The nanobody covered a patch of helix and loop on its target, a DUF5615 domain-containing protein from Gammaproteobacteria. None of the structures or binding outcomes below was measured; all came from computation.

Target sequence: MLLIDENLSYKLAARLNNDFQDTVAVARLPSLGEGAPDTAVWEYAKEHGLTLLTKDKDFVDYWKRFGPPPKVIRLEIGNSRLQASEALVRNNKNLIFQFINTPQQGLLFLNGG

Starting nanobody: QVQLVESGGGVVQPGRSLRLSCAASGSTSGIALMGWYRQAPGKQRELVASIWTGSGITNYADSVKGRFTISRDNSKNTMYLQMNSLKPEDTAVYYCYAENASGTGKGREDYYKYWGQGTQVTVSS

Co-folded model of the target and the binder:
Amino acid sequence: MLLIDENLSYKLAARLNNDFQDTVAVARLPSLGEGAPDTAVWEYAKEHGLTLLTKDKDFVDYWKRFGPPPKVIRLEIGNSRLQASEALVRNNKNLIFQFINTPQQGLLFLNGG
Amino acid sequence: QVQLVESGGGVVQPGRSLRLSCAASGSTSGIALMGWYRQAPGKQRELVASIWTGSGITNYADSVKGRFTISRDNSKNTMYLQMNSLKPEDTAVYYCYAENASGTGKGREDYYKYWGQGTQVTVSS
């Protein structure tokens, strides 16, 4: 359901799977892998119905230029540990599911407050 | 290692239905995505449908939406493609596809992406 961008720990995929089934990491997909170009990541997410989870603005720029699909969630967190990223996503579970299921929405920002 | 074996291909008249099956065997626990690709003569291989094994979320090529349905039987490690309202343009070799998304590194990376050998579907009067 979520595609974890390389600017986040690939370990998030396993940690989030109880709440967000079929969450996968770019770094661990054989079709993508470490160093995959952003264009390939965007197209994979679009083709297979995944929502991108990222910390940087490159995929926000893709959203502005190309529109959804895929949907993009940008975490606005600084130098945060894996646990902080996990907590931010998990604490916003209902909001994220509402976002994914709302056809007109394509971009969501989450911050740690 | 995962092996994928397709079945159910054949020759049918336009407007008829076929059901393709893909049996997965071996180390299947890490497979996160399964799907069907097809290749017509002189054309590139294209995605037909895919399914995520946990959530059951499906995706379809525009050319088959509303006519084809992908599904899985978890108890048998078998994926299906129900193909209704077949057209001559659906004539192709259909390949089963699976992708491991775990990345846990217990095996070699070349064991994480798998293809079947293909089954021929011909739609002709």
């Amino acid at each position: 359901m979520l595609l974890i961008d390389e600017n986040l720990s690939y370990k998030l995929a396993a940690r989030l799977n109880n709440d967000f089934q079929d969450t996968v990491a770019v770094a661990r997909l054989p079709s993508l892998g470490e160093g995959a170009p952003d264009t390939a990541v965007w197209e994979y997410a679009k083709e297979h119905g995944l929502t991108l989870l990222t910390k940087d603005k490159d995929f926000v720029d893709y959203w502005k230029r190309f529109g959804p699909p895929p949907k993009v969630i940008r975490l606005e967190i600084g130098n945060s540990r894996l646990q902080a990223s996990e907590a931010l996503v998990r604490n916003n579970k209902n909001l994220i599911f509402q976002f994914i299921n709302t056809p007109q929405q394509g971009l969501l920002f989450l911050n740690g407050g | 290692q995962v092996q994928l074996v397709e079945s159910g291909g054949g020759v049918v008249q336009p407007g008829r239905s076929l059901r393709l099956s893909c049996a997965a065997s071996g180390s299947t626990s890490g497979i996160a995505l399964m799907g069907w690709y097809r290749q017509a003569p002189g054309k590139q291989r294209e995605l037909v449908a895919s399914i995520w094994t946990g959530s059951g979320i499906t995706n379809y090529a525009d050319s088959v939406k509303g006519r084809f349905t992908i599904s899985r039987d978890n108890s048998k490690n078998t994926m299906y493609l129900q193909m209704n309202s077949l057209k001559p343009e659906d004539t192709a070799v259909y390949y089963c596809y699976a992708e491991n998304a775990s990345g846990t590194g217990k095996g070699r990376e070349d064991y994480y992406k798998y293809w079947g050998q293909g089954t021929q579907v011909t739609v002709s009067s």

At the start, the target's His48 was surrounded by the binder's Leu33 (CDR1), Leu47 (framework), and Ser50, Trp52 and Asn59 (CDR2). CDR2 also hydrogen-bonded to the target's Asp22, while CDR3 lay across its Val24, Arg28, Pro30, Ser31 and Tyr44. Residues are numbered sequentially along each chain, not by an antibody scheme.

## Variant 1

When G103Q + K113F was introduced into the starting design, predicted binding declined sharply. In CDR3, the backbone of Gly103 had hydrogen-bonded to the target's Arg28, and Lys113 had rested on its Pro30. The variant had no reliable pose, so neither mutation could be singled out.

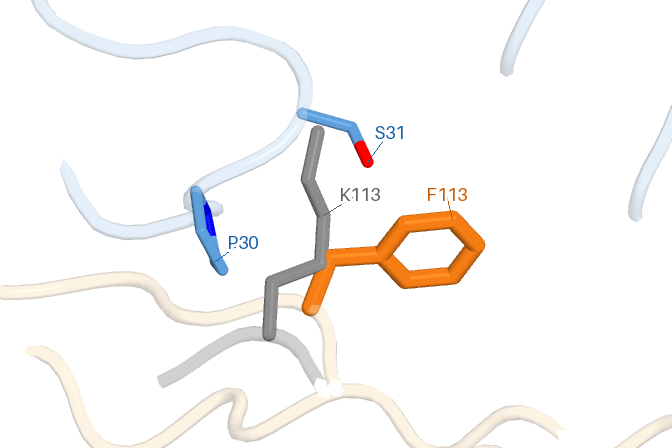
K113F overlaid on the earlier pose near Pro30 and Ser31, with the old side chain gray, the new one orange and target residues blue. In every panel, a dashed line is a polar contact in that particular model; the text counts only contacts that most of the models share.

## Variant 2

The next variant, S50A + G54Y, was predicted to bind far more loosely than the starting design, and could not be placed with confidence. Alanine lacked the hydroxyl through which Ser50 had bonded to the target's His48, and tyrosine added bulk where the Gly54 backbone had met its Asp22. Either could have mattered.

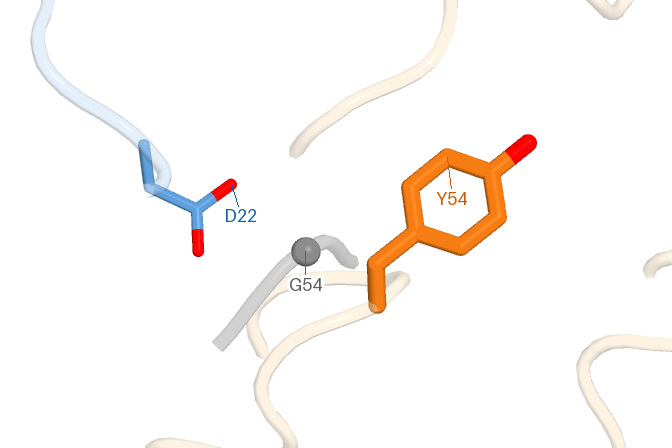
G54Y overlaid on the earlier pose near the target's Asp22.

## Variant 3

G54N + G107K made the binder more potent in the prediction, and it became the best design so far. Asn54 kept the backbone bond to the target's Asp22, added a side-chain hydrogen bond, and lay against Gln21 and Asp22. An amide can donate to a carboxylate, so this was the likelier source of the gain; Lys107 in CDR3 made no lasting contact.

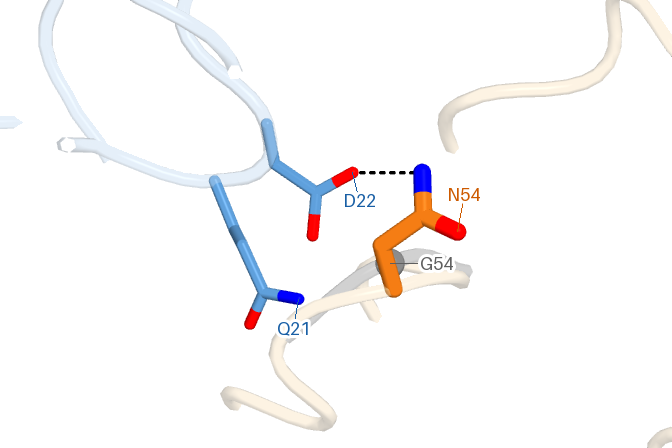
G54N with the target's Gln21 and Asp22.

## Variant 4

With T58A + G105S added, predicted binding improved again, and both mutations were kept. Position 58 in CDR2 stayed off the target, and Ser105 in CDR3 only grazed its Arg28, as glycine had. The effect may have been indirect: the binder's Asn59 shifted its hydrogen bond from the Glu47 backbone to that of His48, and its Arg108 settled against the target's Glu34.

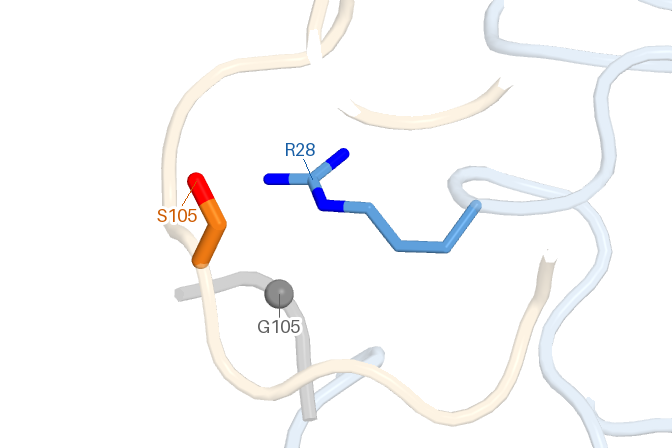
G105S with the target's Arg28.

## Variant 5

L33R + S50Y + R108Y gave a far looser predicted binder than the best design so far, with no dependable pose. Leu33 and Ser50 had both touched the target's His48, which their larger replacements may have crowded. In CDR3, tyrosine also could not replace the salt bridge from Arg108 to the target's Glu34.

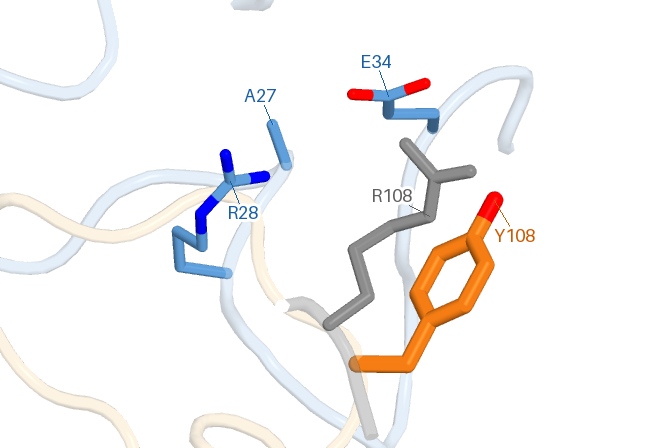
R108Y overlaid on the earlier pose near the target's Ala27, Arg28 and Glu34.

## Variant 6

L33V + S50T lowered the binder's predicted potency. The shorter Val33 hardly reached the target's His48, and Thr50 leaned on that residue without the hydrogen bond serine had made. The binder's Leu47 lost its hold on His48 too. Even conservative changes seemed to disturb the fit around this ring.

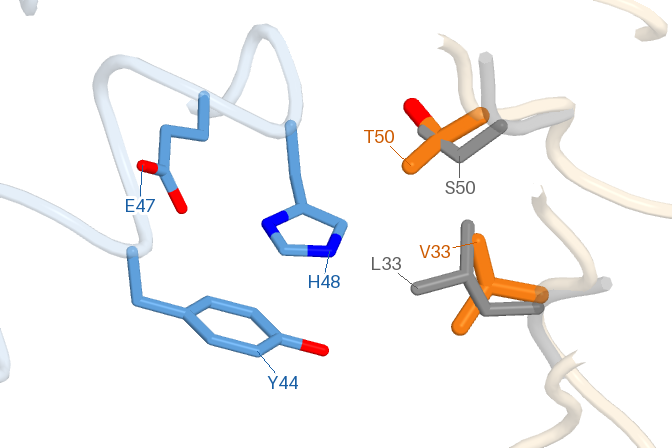
S50T and L33V with the target's Tyr44, Glu47 and His48.

## Variant 7

When N59D alone was introduced, predicted binding fell steeply and no credible pose remained. Asn59 had lain against the target's His48 and hydrogen-bonded to the backbone of His48 and Gly49. Aspartate is about the same size, which suggested that its negative charge was unwelcome near backbone carbonyls and the target's Glu47.

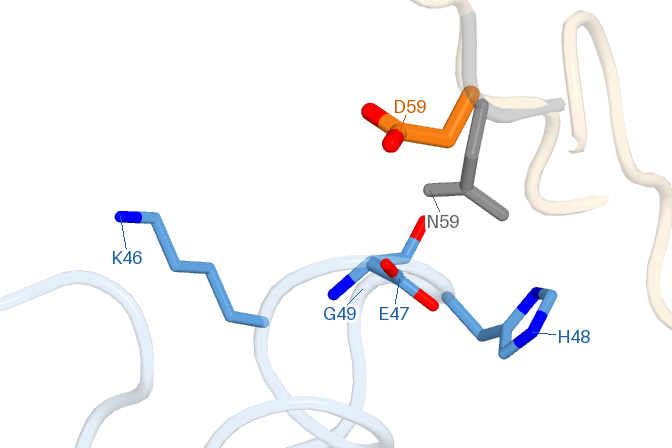
N59D overlaid on the earlier pose near the target's Lys46, Glu47, His48 and Gly49.

## Variant 8

The L33Y + S55G + N100S variant was expected to bind much more loosely, and its placement was uncertain. Tyr33 put a large ring where leucine had fitted against the target's His48, and Gly55 removed a CDR2 hydroxyl bonded to its Asp22. Both were stronger suspects than the change at Asn100 in CDR3, which had only skimmed the target.

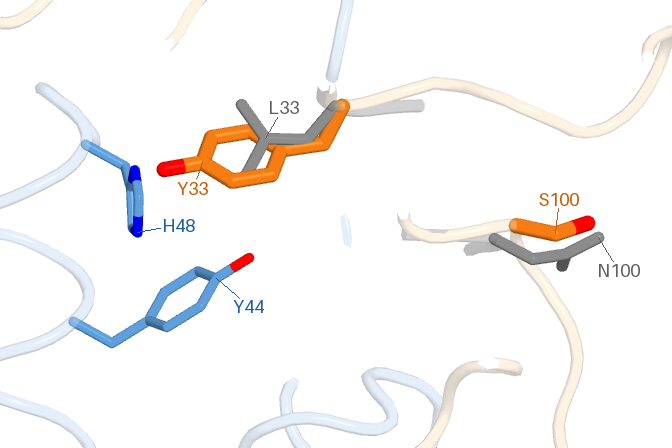
L33Y and N100S overlaid on the earlier pose near the target's Tyr44 and His48.

## Variant 9

N54Y + Y97R left the binder less potent in the model. Tyr54 lay against the target's Gln21 and Asp22 and kept the backbone bond, but lost asparagine's side-chain bond to Asp22. In CDR3, Arg97 gained a hydrogen bond to the target's Ser31, while Arg108 lost its packing on Glu34. The result fitted a preference for the amide at 54, without isolating it.

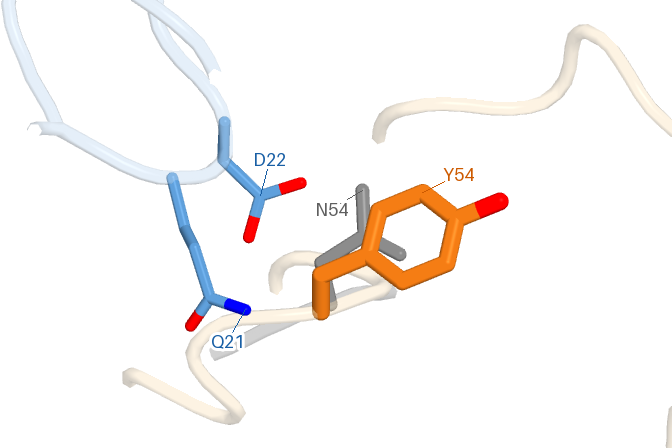
N54Y with the target's Gln21 and Asp22.

## Variant 10

On introducing Y112G, predicted binding improved, giving a new best design so far. Both tyrosine and glycine merely brushed the target's Pro30, but removing the ring apparently let CDR3 rearrange. The binder's Lys106 came to rest on the target's Arg28, and its Arg108 left that like charge, giving up the Glu34 salt bridge as well. That bridge was evidently dispensable.

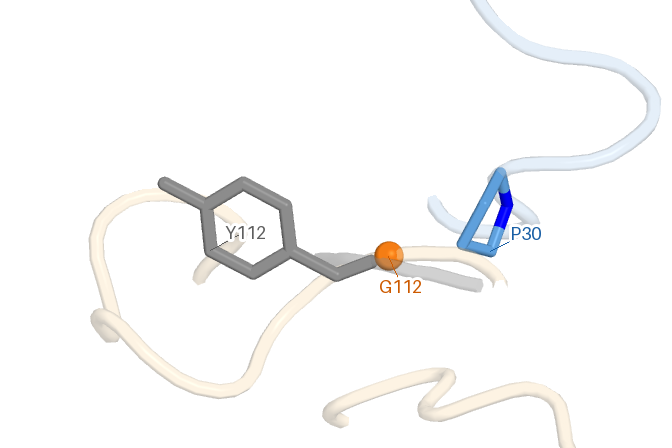
Y112G with the target's Pro30.

## Variant 11

S50L + G103R produced a much looser predicted binder, without a trustworthy pose. Leu50 could not hydrogen-bond to the target's His48, and Arg103 brought a positive charge to a position bordering its Arg28. Once again a sharp decline accompanied the loss of Ser50, though never with that mutation alone.

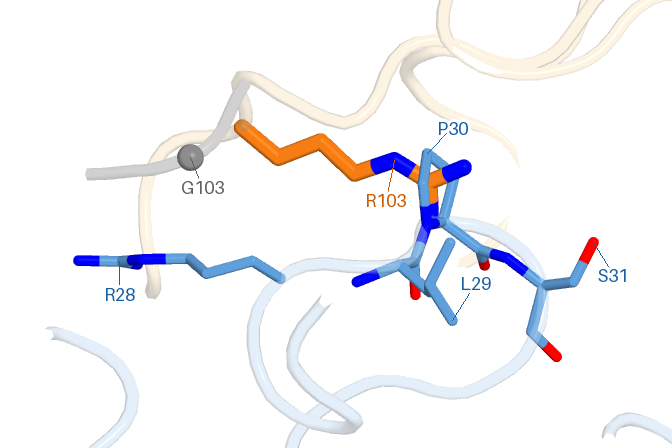
G103R overlaid on the earlier pose near the target's Arg28, Leu29, Pro30 and Ser31.

## Variant 12

Y111F + G112T reduced predicted potency. In CDR3, Tyr111 had covered the target's Arg28 and Pro30; phenylalanine kept only Arg28, and the binder's Lys106 lost its contact there. Thr112 gained nothing on Pro30. A branched residue in place of glycine may have constrained the loop, but the two effects could not be separated.

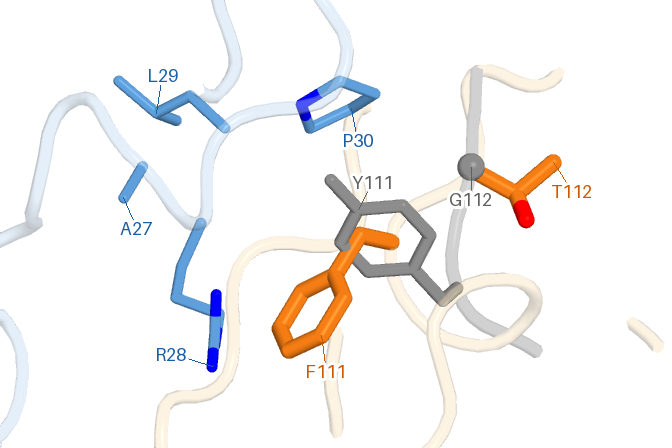
Y111F and G112T with the target's Ala27, Arg28, Leu29 and Pro30.

## Variant 13

When N59M + S102D + Y111L was introduced, predicted binding held steady, and the mutations were not kept. Met59 traded hydrogen bonding for packing along the target's Glu47, His48 and Gly49, so an amide was not essential there. In CDR3, Asp102 stayed marginal to the target's Arg28, while Leu111 and Lys106 lost their packing on it. Gains and losses may have cancelled.

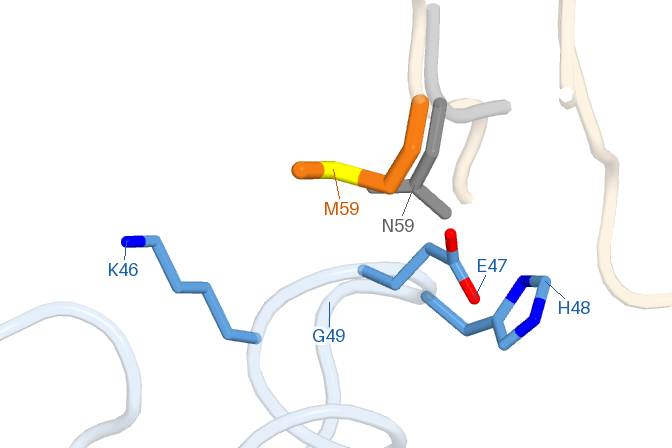
N59M with the target's Lys46, Glu47, His48 and Gly49.

## Variant 14

T53R + G103Q + E109S yielded a tighter predicted binder, the new best design so far. Gln103 reached the target's helical Ala14, whereas glycine had only grazed Tyr10 and Arg28. Arg53 in CDR2 remained at the fringe of the target's Asp22, and Ser109 in CDR3 stayed clear. Gln103 offered the most visible explanation, though a more positive charge might also have helped. Its failure in variant 1 thus probably reflected K113F or the earlier background.

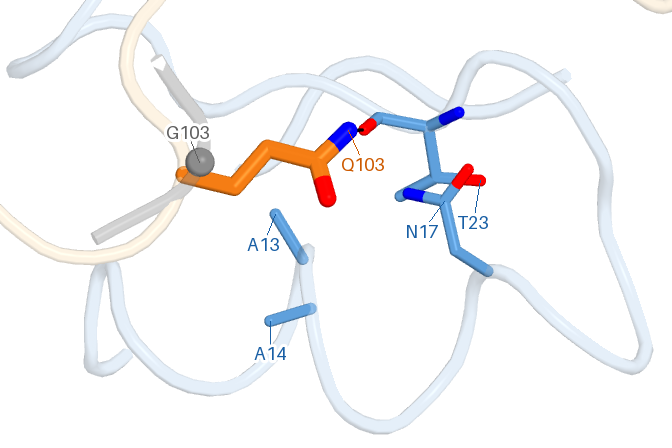
G103Q with the target's Ala13, Ala14, Asn17 and Thr23.

## Variant 15

W52T + G112M made the binder far less potent in the prediction. Trp52 had spanned the target's Asp22, Val24, Tyr44, His48 and Leu50 and hydrogen-bonded to the His48 backbone. The small Thr52 reached only Met1 and Asp22. Since Met112 stayed peripheral to the target's Pro30, losing the broad indole ring was the likely main cause.

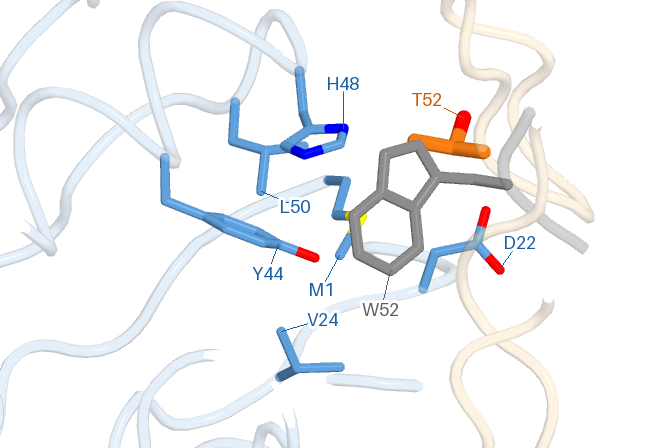
W52T with the target's Met1, Asp22, Val24, Tyr44, His48 and Leu50.

## Variant 16

With Y97N + A101M, predicted binding was essentially unchanged, and neither mutation was carried forward. Asn97 lost tyrosine's hydrogen bond to the target's Ser31, while Met101 extended alanine's contact with its Leu29 to include Val24. Extra nonpolar packing in CDR3 may have offset the polar loss.

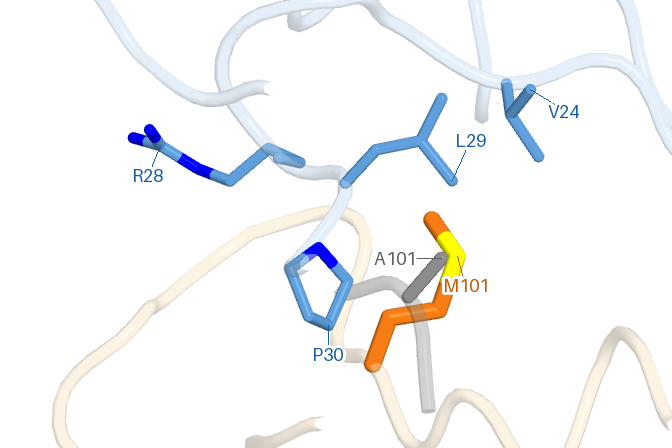
A101M with the target's Val24, Arg28, Leu29 and Pro30.

## Variant 17

N59G + A101L gave a tighter predicted binder than the best design so far, and both mutations were kept. Gly59 gave up the bonds to the target's His48 and Gly49 backbone, but the binder's Ile57 now lay on Gly49 and its Ser55 on Asp22. Leu101 met the target's Pro30 instead of Leu29, a good nonpolar match, and the binder's Tyr111 bonded to the Arg28 backbone. Better packing plausibly outweighed the lost bonds.

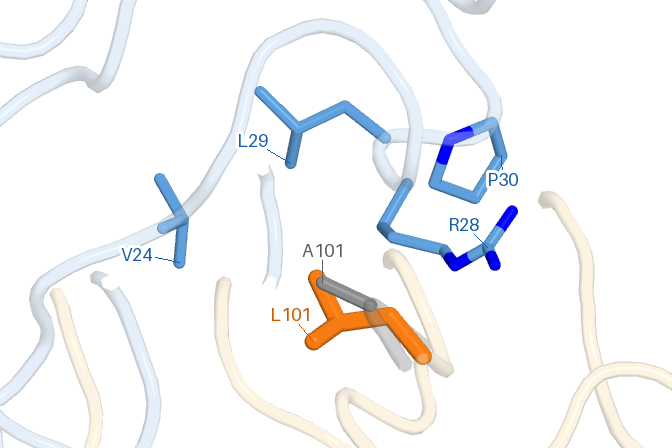
A101L with the target's Val24, Arg28, Leu29 and Pro30.

## What the target wanted

Variant 17 was the best overall, with a confidently modelled interface and far better predicted binding than the start. It carried T53R + G54N + T58A + N59G + A101L + G103Q + G105S + G107K + E109S + Y112G.

Final nanobody: QVQLVESGGGVVQPGRSLRLSCAASGSTSGIALMGWYRQAPGKQRELVASIWRNSGIAGYADSVKGRFTISRDNSKNTMYLQMNSLKPEDTAVYYCYAENLSQTSKKRSDYGKYWGQGTQVTVSS

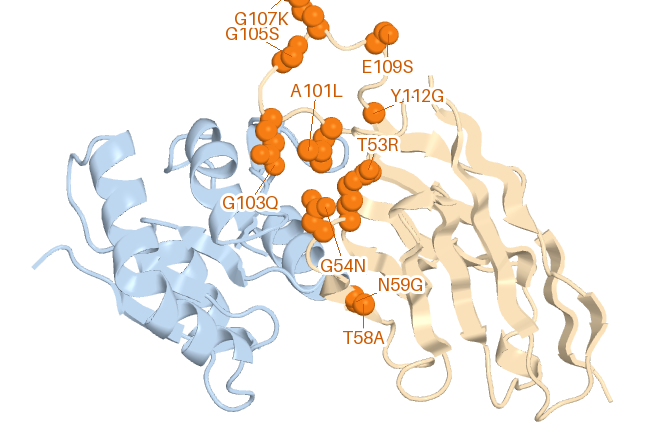
The final complex, with the target pale blue, the binder pale orange and side chains that differ from the start as orange spheres.

The predictions favored a close fit around the target's His48: the large aromatic Trp52, the small hydrogen-bonding Ser50, and the aliphatic Leu33 and Leu47. At the target's Gln21 and Asp22, they favored compact polar residues, Asn54 and Ser55.

In CDR3, the favored design covered the target's Pro30 with Leu101, Tyr111 and Lys113, and bonded to its Ser31 through Tyr97 and Glu99, the latter also reaching Tyr44. The long, neutral amide of Gln103 bonded to the target's Asn17 and the backbone of Ala14 and Thr23. Glycine suited position 112, and position 59 accepted glycine, asparagine or methionine.

The clearest thing to avoid was aspartate at 59. The predictions also argued against shrinking Trp52, replacing Leu33 or Ser50, and placing tyrosine at 54, although those changes were only tested alongside others.